The target is a dinitrogenase iron-molybdenum cofactor biosynthesis domain-containing protein from Trichlorobacter, possibly just one domain of it: MTIIKTAIPYYGSLTYEGKGFERIFFLLEYDDRNGNTSNVNMGVWDASEQPLLAAWLISLNVKQLVCTHMPEQEIKESMLRSGICVVSAADESANHILSTLCLI

The starting binder is a nanobody, numbered sequentially along its chain: EVQLVESGGGVVQPGGSLRLSCAASGSDFFILQMAWYRQAPGKQRELVALIRGLGTTKSADSVKGRFTISRVNAKDTVYLQMNSLRPEDTALYYCYMKALVSSRLVDYWGQGTLVTVSS

Predicted complex (target, then binder):
Amino acid sequence: MTIIKTAIPYYGSLTYEGKGFERIFFLLEYDDRNGNTSNVNMGVWDASEQPLLAAWLISLNVKQLVCTHMPEQEIKESMLRSGICVVSAADESANHILSTLCLI
Amino acid sequence: EVQLVESGGGVVQPGGSLRLSCAASGSDFFILQMAWYRQAPGKQRELVALIRGLGTTKSADSVKGRFTISRVNAKDTVYLQMNSLRPEDTALYYCYMKALVSSRLVDYWGQGTLVTVSS
């Protein structure tokens, strides 16, 4: 697979410490052959319409969630069960994506 | 067209202060980061300070405690407050912005504003 639909939390992490935990995500296409990002957009997760984040991401055909820090194990396992790979800044490609978005 | 307009440079004595400003003009862009870079004669351009769209900041070690970057909410203007200026701070200071424009990430640079620290 050469183009990976990728979601990134607007704050970089699902567990951001602000009171208004964010429903905003960067959405982009990542080409794993050359590391390029394209079609960068922002989406808002409406939890009143879809209370499950993983289901919302599935509806967007997202295959990868990139975070600055690995989320809690329960969340990571939920994403995996939904076919969504979760990676953090420790991964080289994820680090590049986060850097490109000015999140690190 | 998006443009960056810098101001505030000048000549100041060691120990003095200056405030640089940079305004992003235009529409239909989303700011990811704004920053100040500087370039002294014969040296490479270096990051001075940055501010991300969510307000987090980072500064070069050489200016920590002396320079502060800030942003005016809703105005797309960034400031660099420079205190305790030293001769080695003499440089051309550039405003930089990284923004999302029409599904693309775009870099913008200002033309630079000169800061001279001399007695």

The site is largely hydrophobic. It takes in the target's Y10/Y11 loop, the strand residue F26, the stretch from N39 to M42, and the end of the chain from T100 to I104. All three of the nanobody's binding loops (CDRs) reach it. Every structure and ranking here comes from a computer prediction, and none from an experiment. Each variant is compared with its parent, the best design up to that point.

What does Q33→S do in the binder's CDR1? The variant ranks far lower. The parent's glutamine rests against target C102, while the serine version yields no reliable binding pose. Serine may be too short to span that gap.

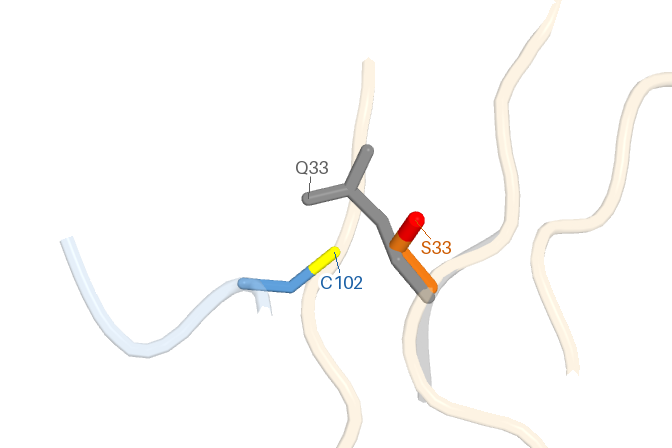
Q33→S beside target C102, with the old side chain in gray, the new one in orange and the target in blue. The close-ups each come from a single predicted structure, whose polar contacts are dashed; only those that persist from model to model count as bonds in the text.

How does S103→G fare in CDR3? It ranks lower. The binder's serine touches target N39 and hydrogen-bonds to N41 and the V40 backbone. Glycine keeps only a backbone-to-backbone bond with V40, and binder L105 loses contact with V40 too. The serine hydroxyl probably helps pin the loop in place.

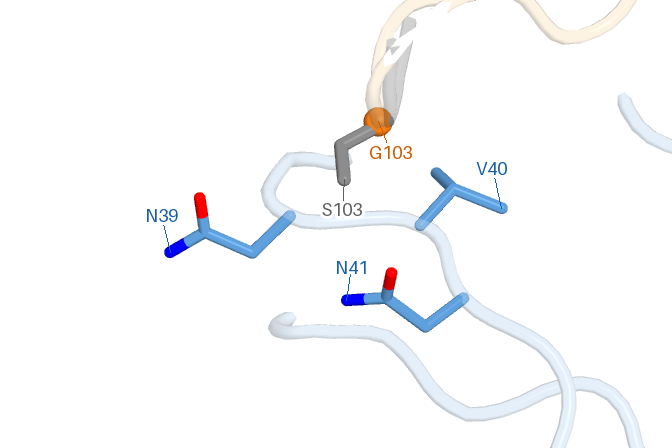
S103→G with target N39, V40 and N41.

What happens with L32→V in CDR1? The ranking falls a long way. Leucine sits among target F26, L101 and C102, and with valine the complex has no dependable arrangement. Valine is also hydrophobic, but being shorter and branched closer to the backbone, it may fill the space poorly.

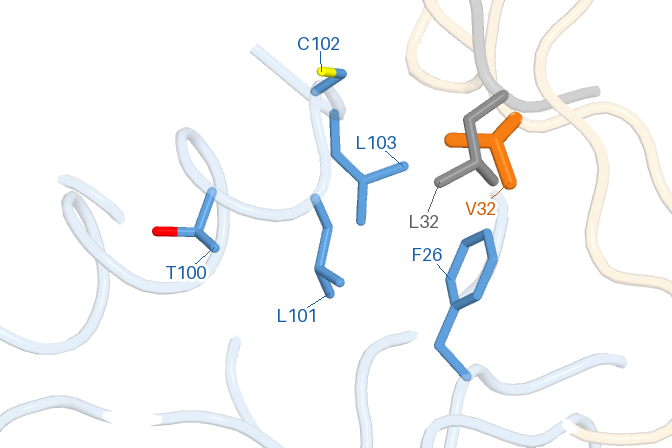
L32→V with target F26 and T100 through L103.

And K98→L, in CDR3? This ranks much lower. The lysine lies against target C102 and donates a hydrogen bond to the T100 backbone. Leucine has no group to make that bond, and the predicted pose becomes uncertain.

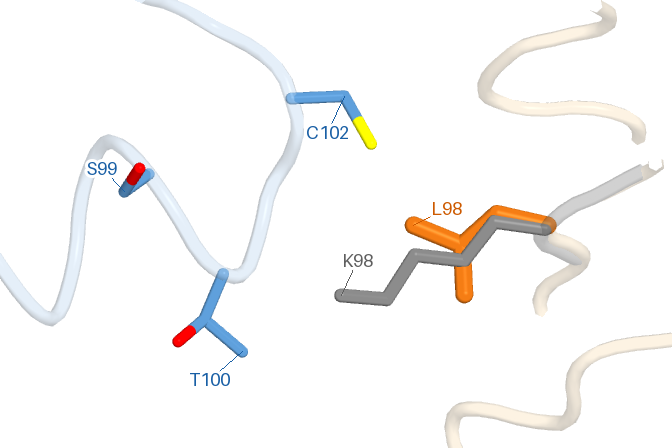
K98→L, laid onto the parent's pose, with target S99, T100 and C102.

How does a polar replacement, K98→S, compare? It too ranks far below the parent, with no trustworthy pose. Serine can donate a hydrogen bond, but it likely lacks the reach for either of lysine's contacts.

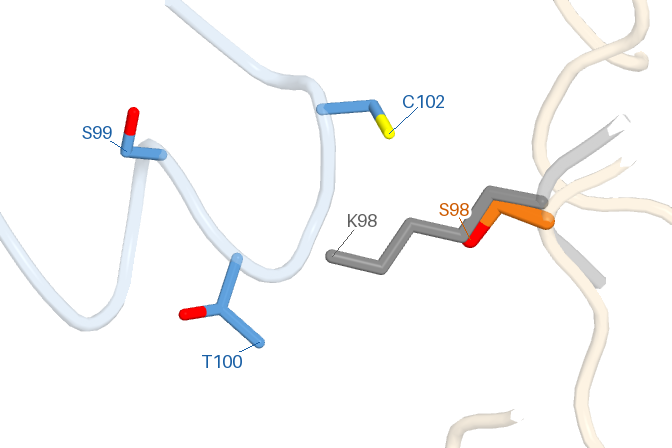
K98→S with target S99, T100 and C102.

What comes of L105→E, further along CDR3? It ranks far lower. Leucine covers target V40 and T100, whereas the glutamate variant finds no convincing placement. A charge is costly to strip of water, and a partner like valine offers nothing in return.

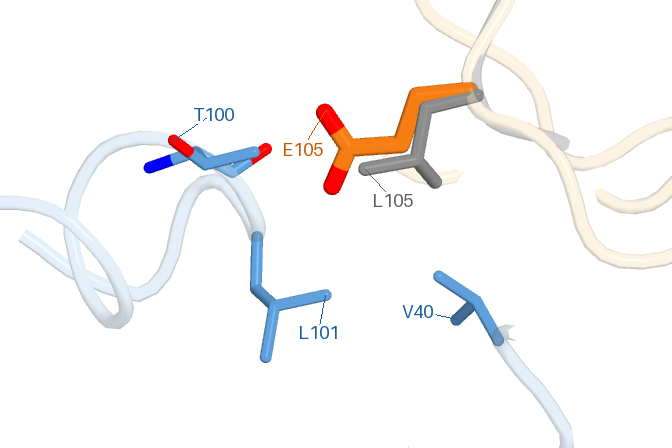
L105→E, laid onto the parent's pose, with target V40, T100 and L101.

Where does L32→I land? Much lower than the parent. Isoleucine still touches target F26 but loses L101 and C102. Since the two side chains are isomers, the difference points to shape: leucine's branching seems to suit this hollow.

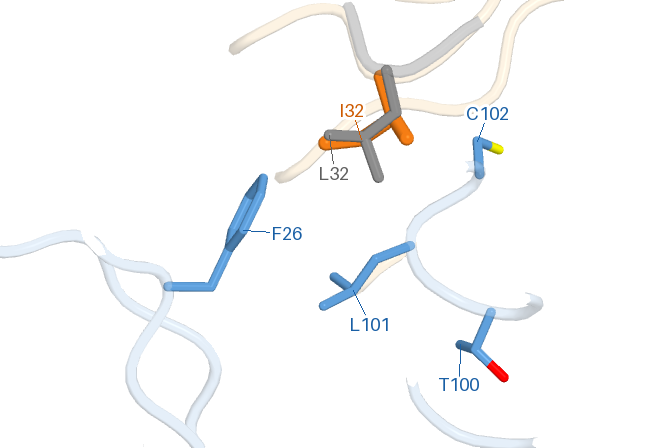
L32→I with target F26, T100, L101 and C102.

What about K98→T? It ranks lower, though less severely than the leucine and serine variants. Threonine keeps the contact with target C102 and loses the bond to T100. All three replacements lack lysine's long, amine-tipped chain, which may explain their decline, but the contacts don't show why threonine fares better than the other two.

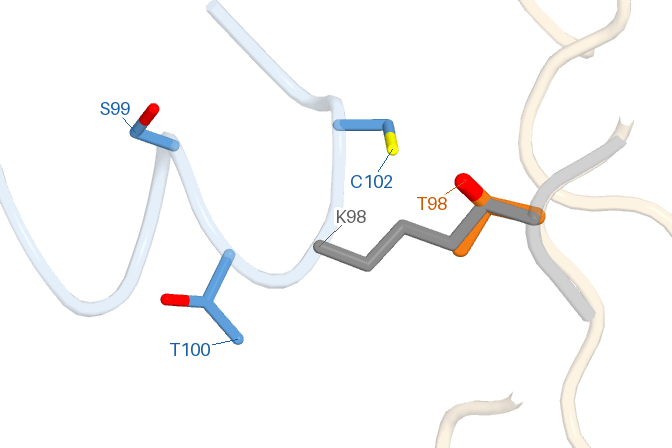
K98→T with target S99, T100 and C102.

How does L105→D turn out? This variant ranks far lower. Leucine's packing against target V40 and T100 gives way to an unresolved pose. Aspartate is about leucine's size, so together with glutamate it suggests that negative charge is the problem.

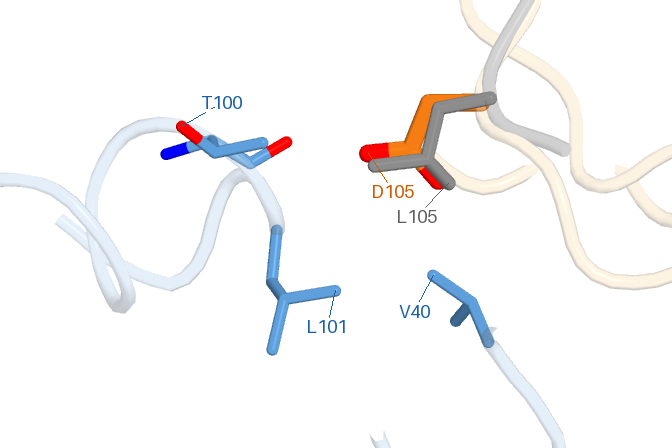
L105→D, laid onto the parent's pose, with target V40, T100 and L101.

What is the effect of L32→K? The design drops far down the ranking, and no clear pose emerges. Lysine has a long hydrocarbon stem, but it brings a charged tip toward the nonpolar target residues F26 and L101, a likely mismatch.

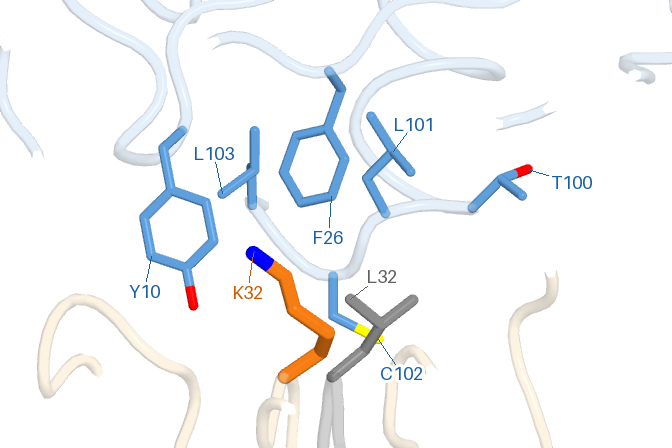
L32→K with target Y10, F26 and T100 through L103.

How does CDR3 respond to L100→F? The variant ranks much lower. The binder's leucine nestles against target V40 and M42, and with phenylalanine the docking is no longer reliable. The ring preserves the hydrophobic character, so its bulk or flat shape is the more plausible obstacle.

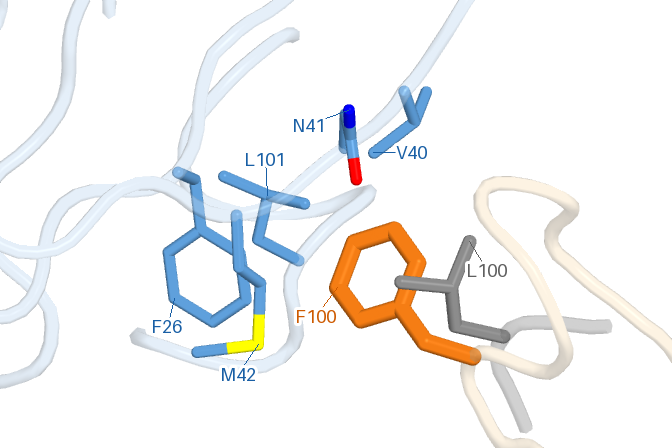
L100→F with target F26, V40, N41, M42 and L101.

Does L32→R change the ranking? Yes, it ranks far lower, again without a credible pose. Arginine puts a large charged group where leucine met target F26, L101 and C102. Taken together, the substitutions here suggest a need for both nonpolar chemistry and leucine's shape.

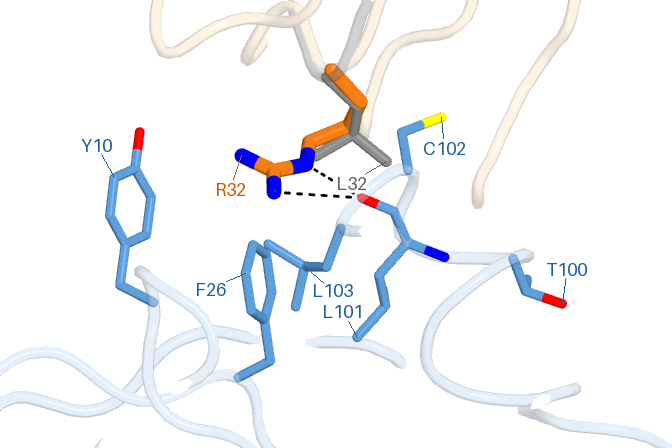
L32→R with target Y10, F26 and T100 through L103.

What does Q33→M bring? It ranks about level with the parent, which stays in place. Methionine leans on target C102 just as glutamine does. Set beside the serine result, this suggests that length matters more than polarity in this pose.

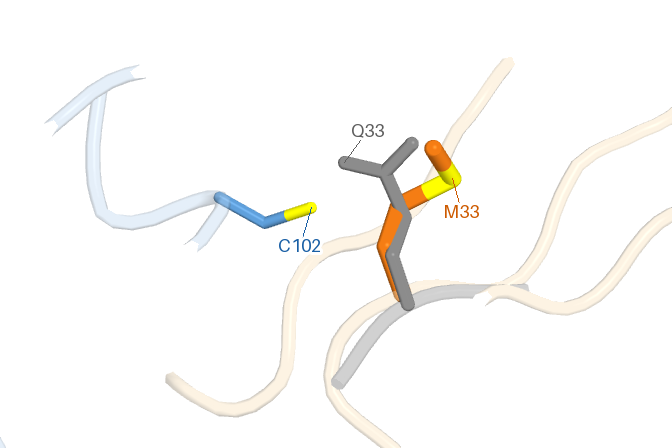
Q33→M beside target C102.

What happens in CDR2 with R52→P? It ranks higher and becomes the new parent. Arginine hydrogen-bonds to the backbone of target C102 and I104 and touches I104. Proline gives up those bonds and packs against both L103 and I104, a nonpolar pair that suits its compact ring.

The whole pose shifts as well. Binder I31 gains a backbone hydrogen bond to target Y10, Q33 gains a bond to the C102 backbone, and L32 trades C102 for L103. Meanwhile, binder L54 leaves Y10 and K98 loses its bond to T100, so that bond is dispensable in the new arrangement. The gain may owe as much to this reseating as to proline's own contacts.

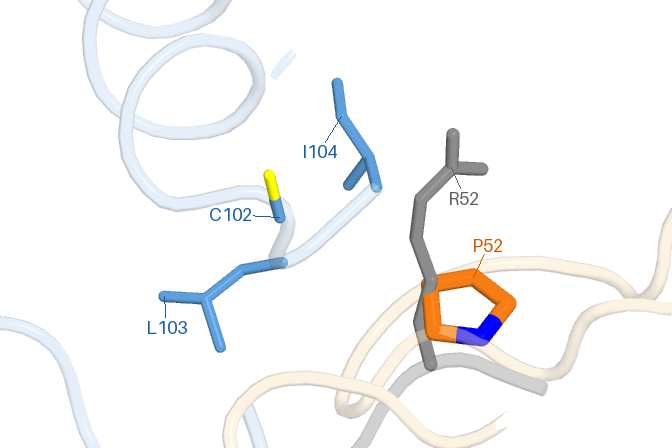
R52→P with target C102, L103 and I104, the old binder laid onto the new pose.

How does L105→F do on this parent? The variant ranks higher, and the mutation is carried forward alongside P52. In the shifted pose, L105 has no consistent contact with the target, while phenylalanine reaches V40 and L101. The larger ring seems to bridge a gap to the hydrophobic surface, which also fits the poor showing of acidic residues here.

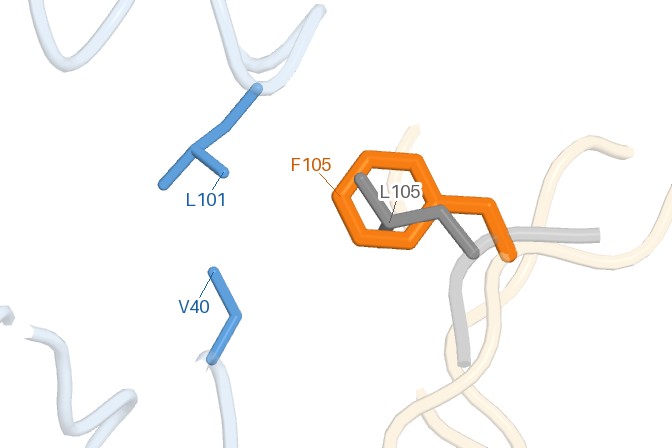
L105→F with target V40 and L101.

And Q33→P? It ranks far lower, with no well-defined pose. Glutamine now both touches target C102 and hydrogen-bonds to its backbone. Proline cannot donate that bond, shares serine's short reach, and may also distort CDR1.

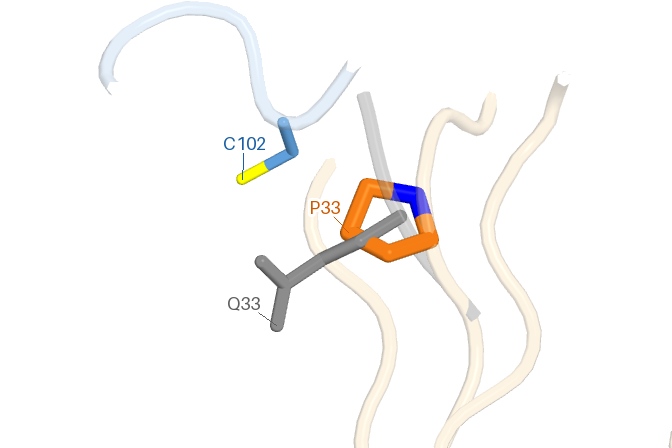
Q33→P beside target C102.

What does I31→L do in CDR1? It ranks much lower. Both residues make the same backbone hydrogen bond to target Y10, so the contacts leave this drop unexplained.

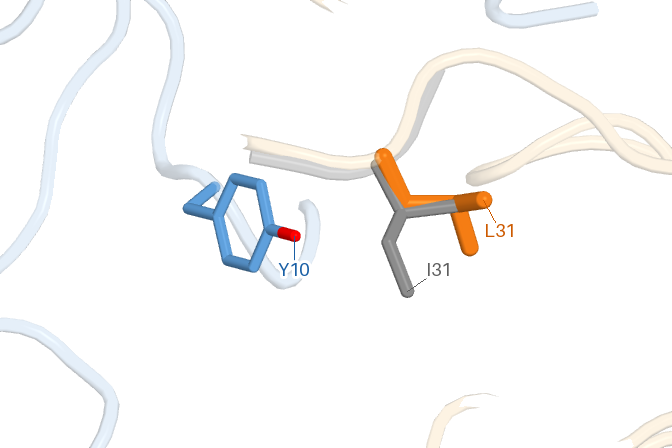
I31→L beside target Y10.

The best design overall is R52→P + L105→F, which ranks higher than the start and has a predicted interface of moderate confidence: EVQLVESGGGVVQPGGSLRLSCAASGSDFFILQMAWYRQAPGKQRELVALIPGLGTTKSADSVKGRFTISRVNAKDTVYLQMNSLRPEDTALYYCYMKALVSSRFVDYWGQGTLVTVSS

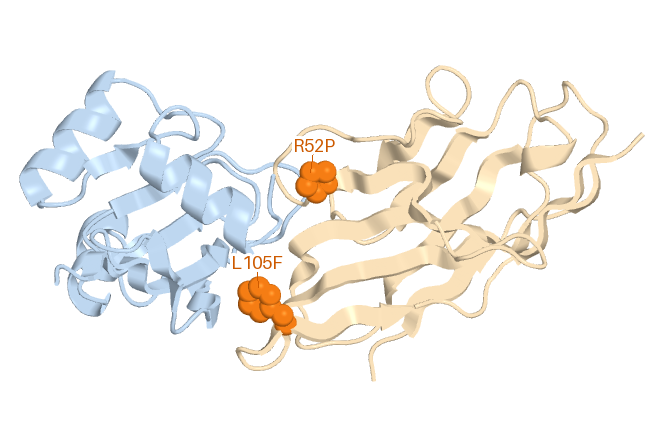
The final complex, with the target in pale blue, the binder in pale orange and the side chains that differ from the start as orange spheres.

Against this target, the predictions favor closely fitted hydrophobic side chains. On the binder, that means leucine at 32 against target F26 and L103, leucine at 100 against F26 and V40 through M42, proline at 52 against L103 and I104, and phenylalanine at 105 over V40 and L101. Around target C102 they favor a long side chain at binder position 33, with glutamine adding a hydrogen bond, and lysine at 98, although that position was varied only before the pose shifted. Binder S103 supplies a hydrogen bond to target N41, and isoleucine is preferred to leucine at 31.

Other binder residues contribute without having been varied. F30 covers target Y10, I24 and M42, and framework K75 meets Y10 and Y11. L54 packs against Y11, G12, T68 and L103, and both it and G55 form backbone bonds with target L103.

The predictions disfavor positive charge at binder position 32, negative charge at 105, serine or proline at 33, shorter residues at 98, phenylalanine at 100 and glycine at 103. Even swaps between leucine and isoleucine call for caution, since the modelled interface appears to depend on exact shape as well as hydrophobicity.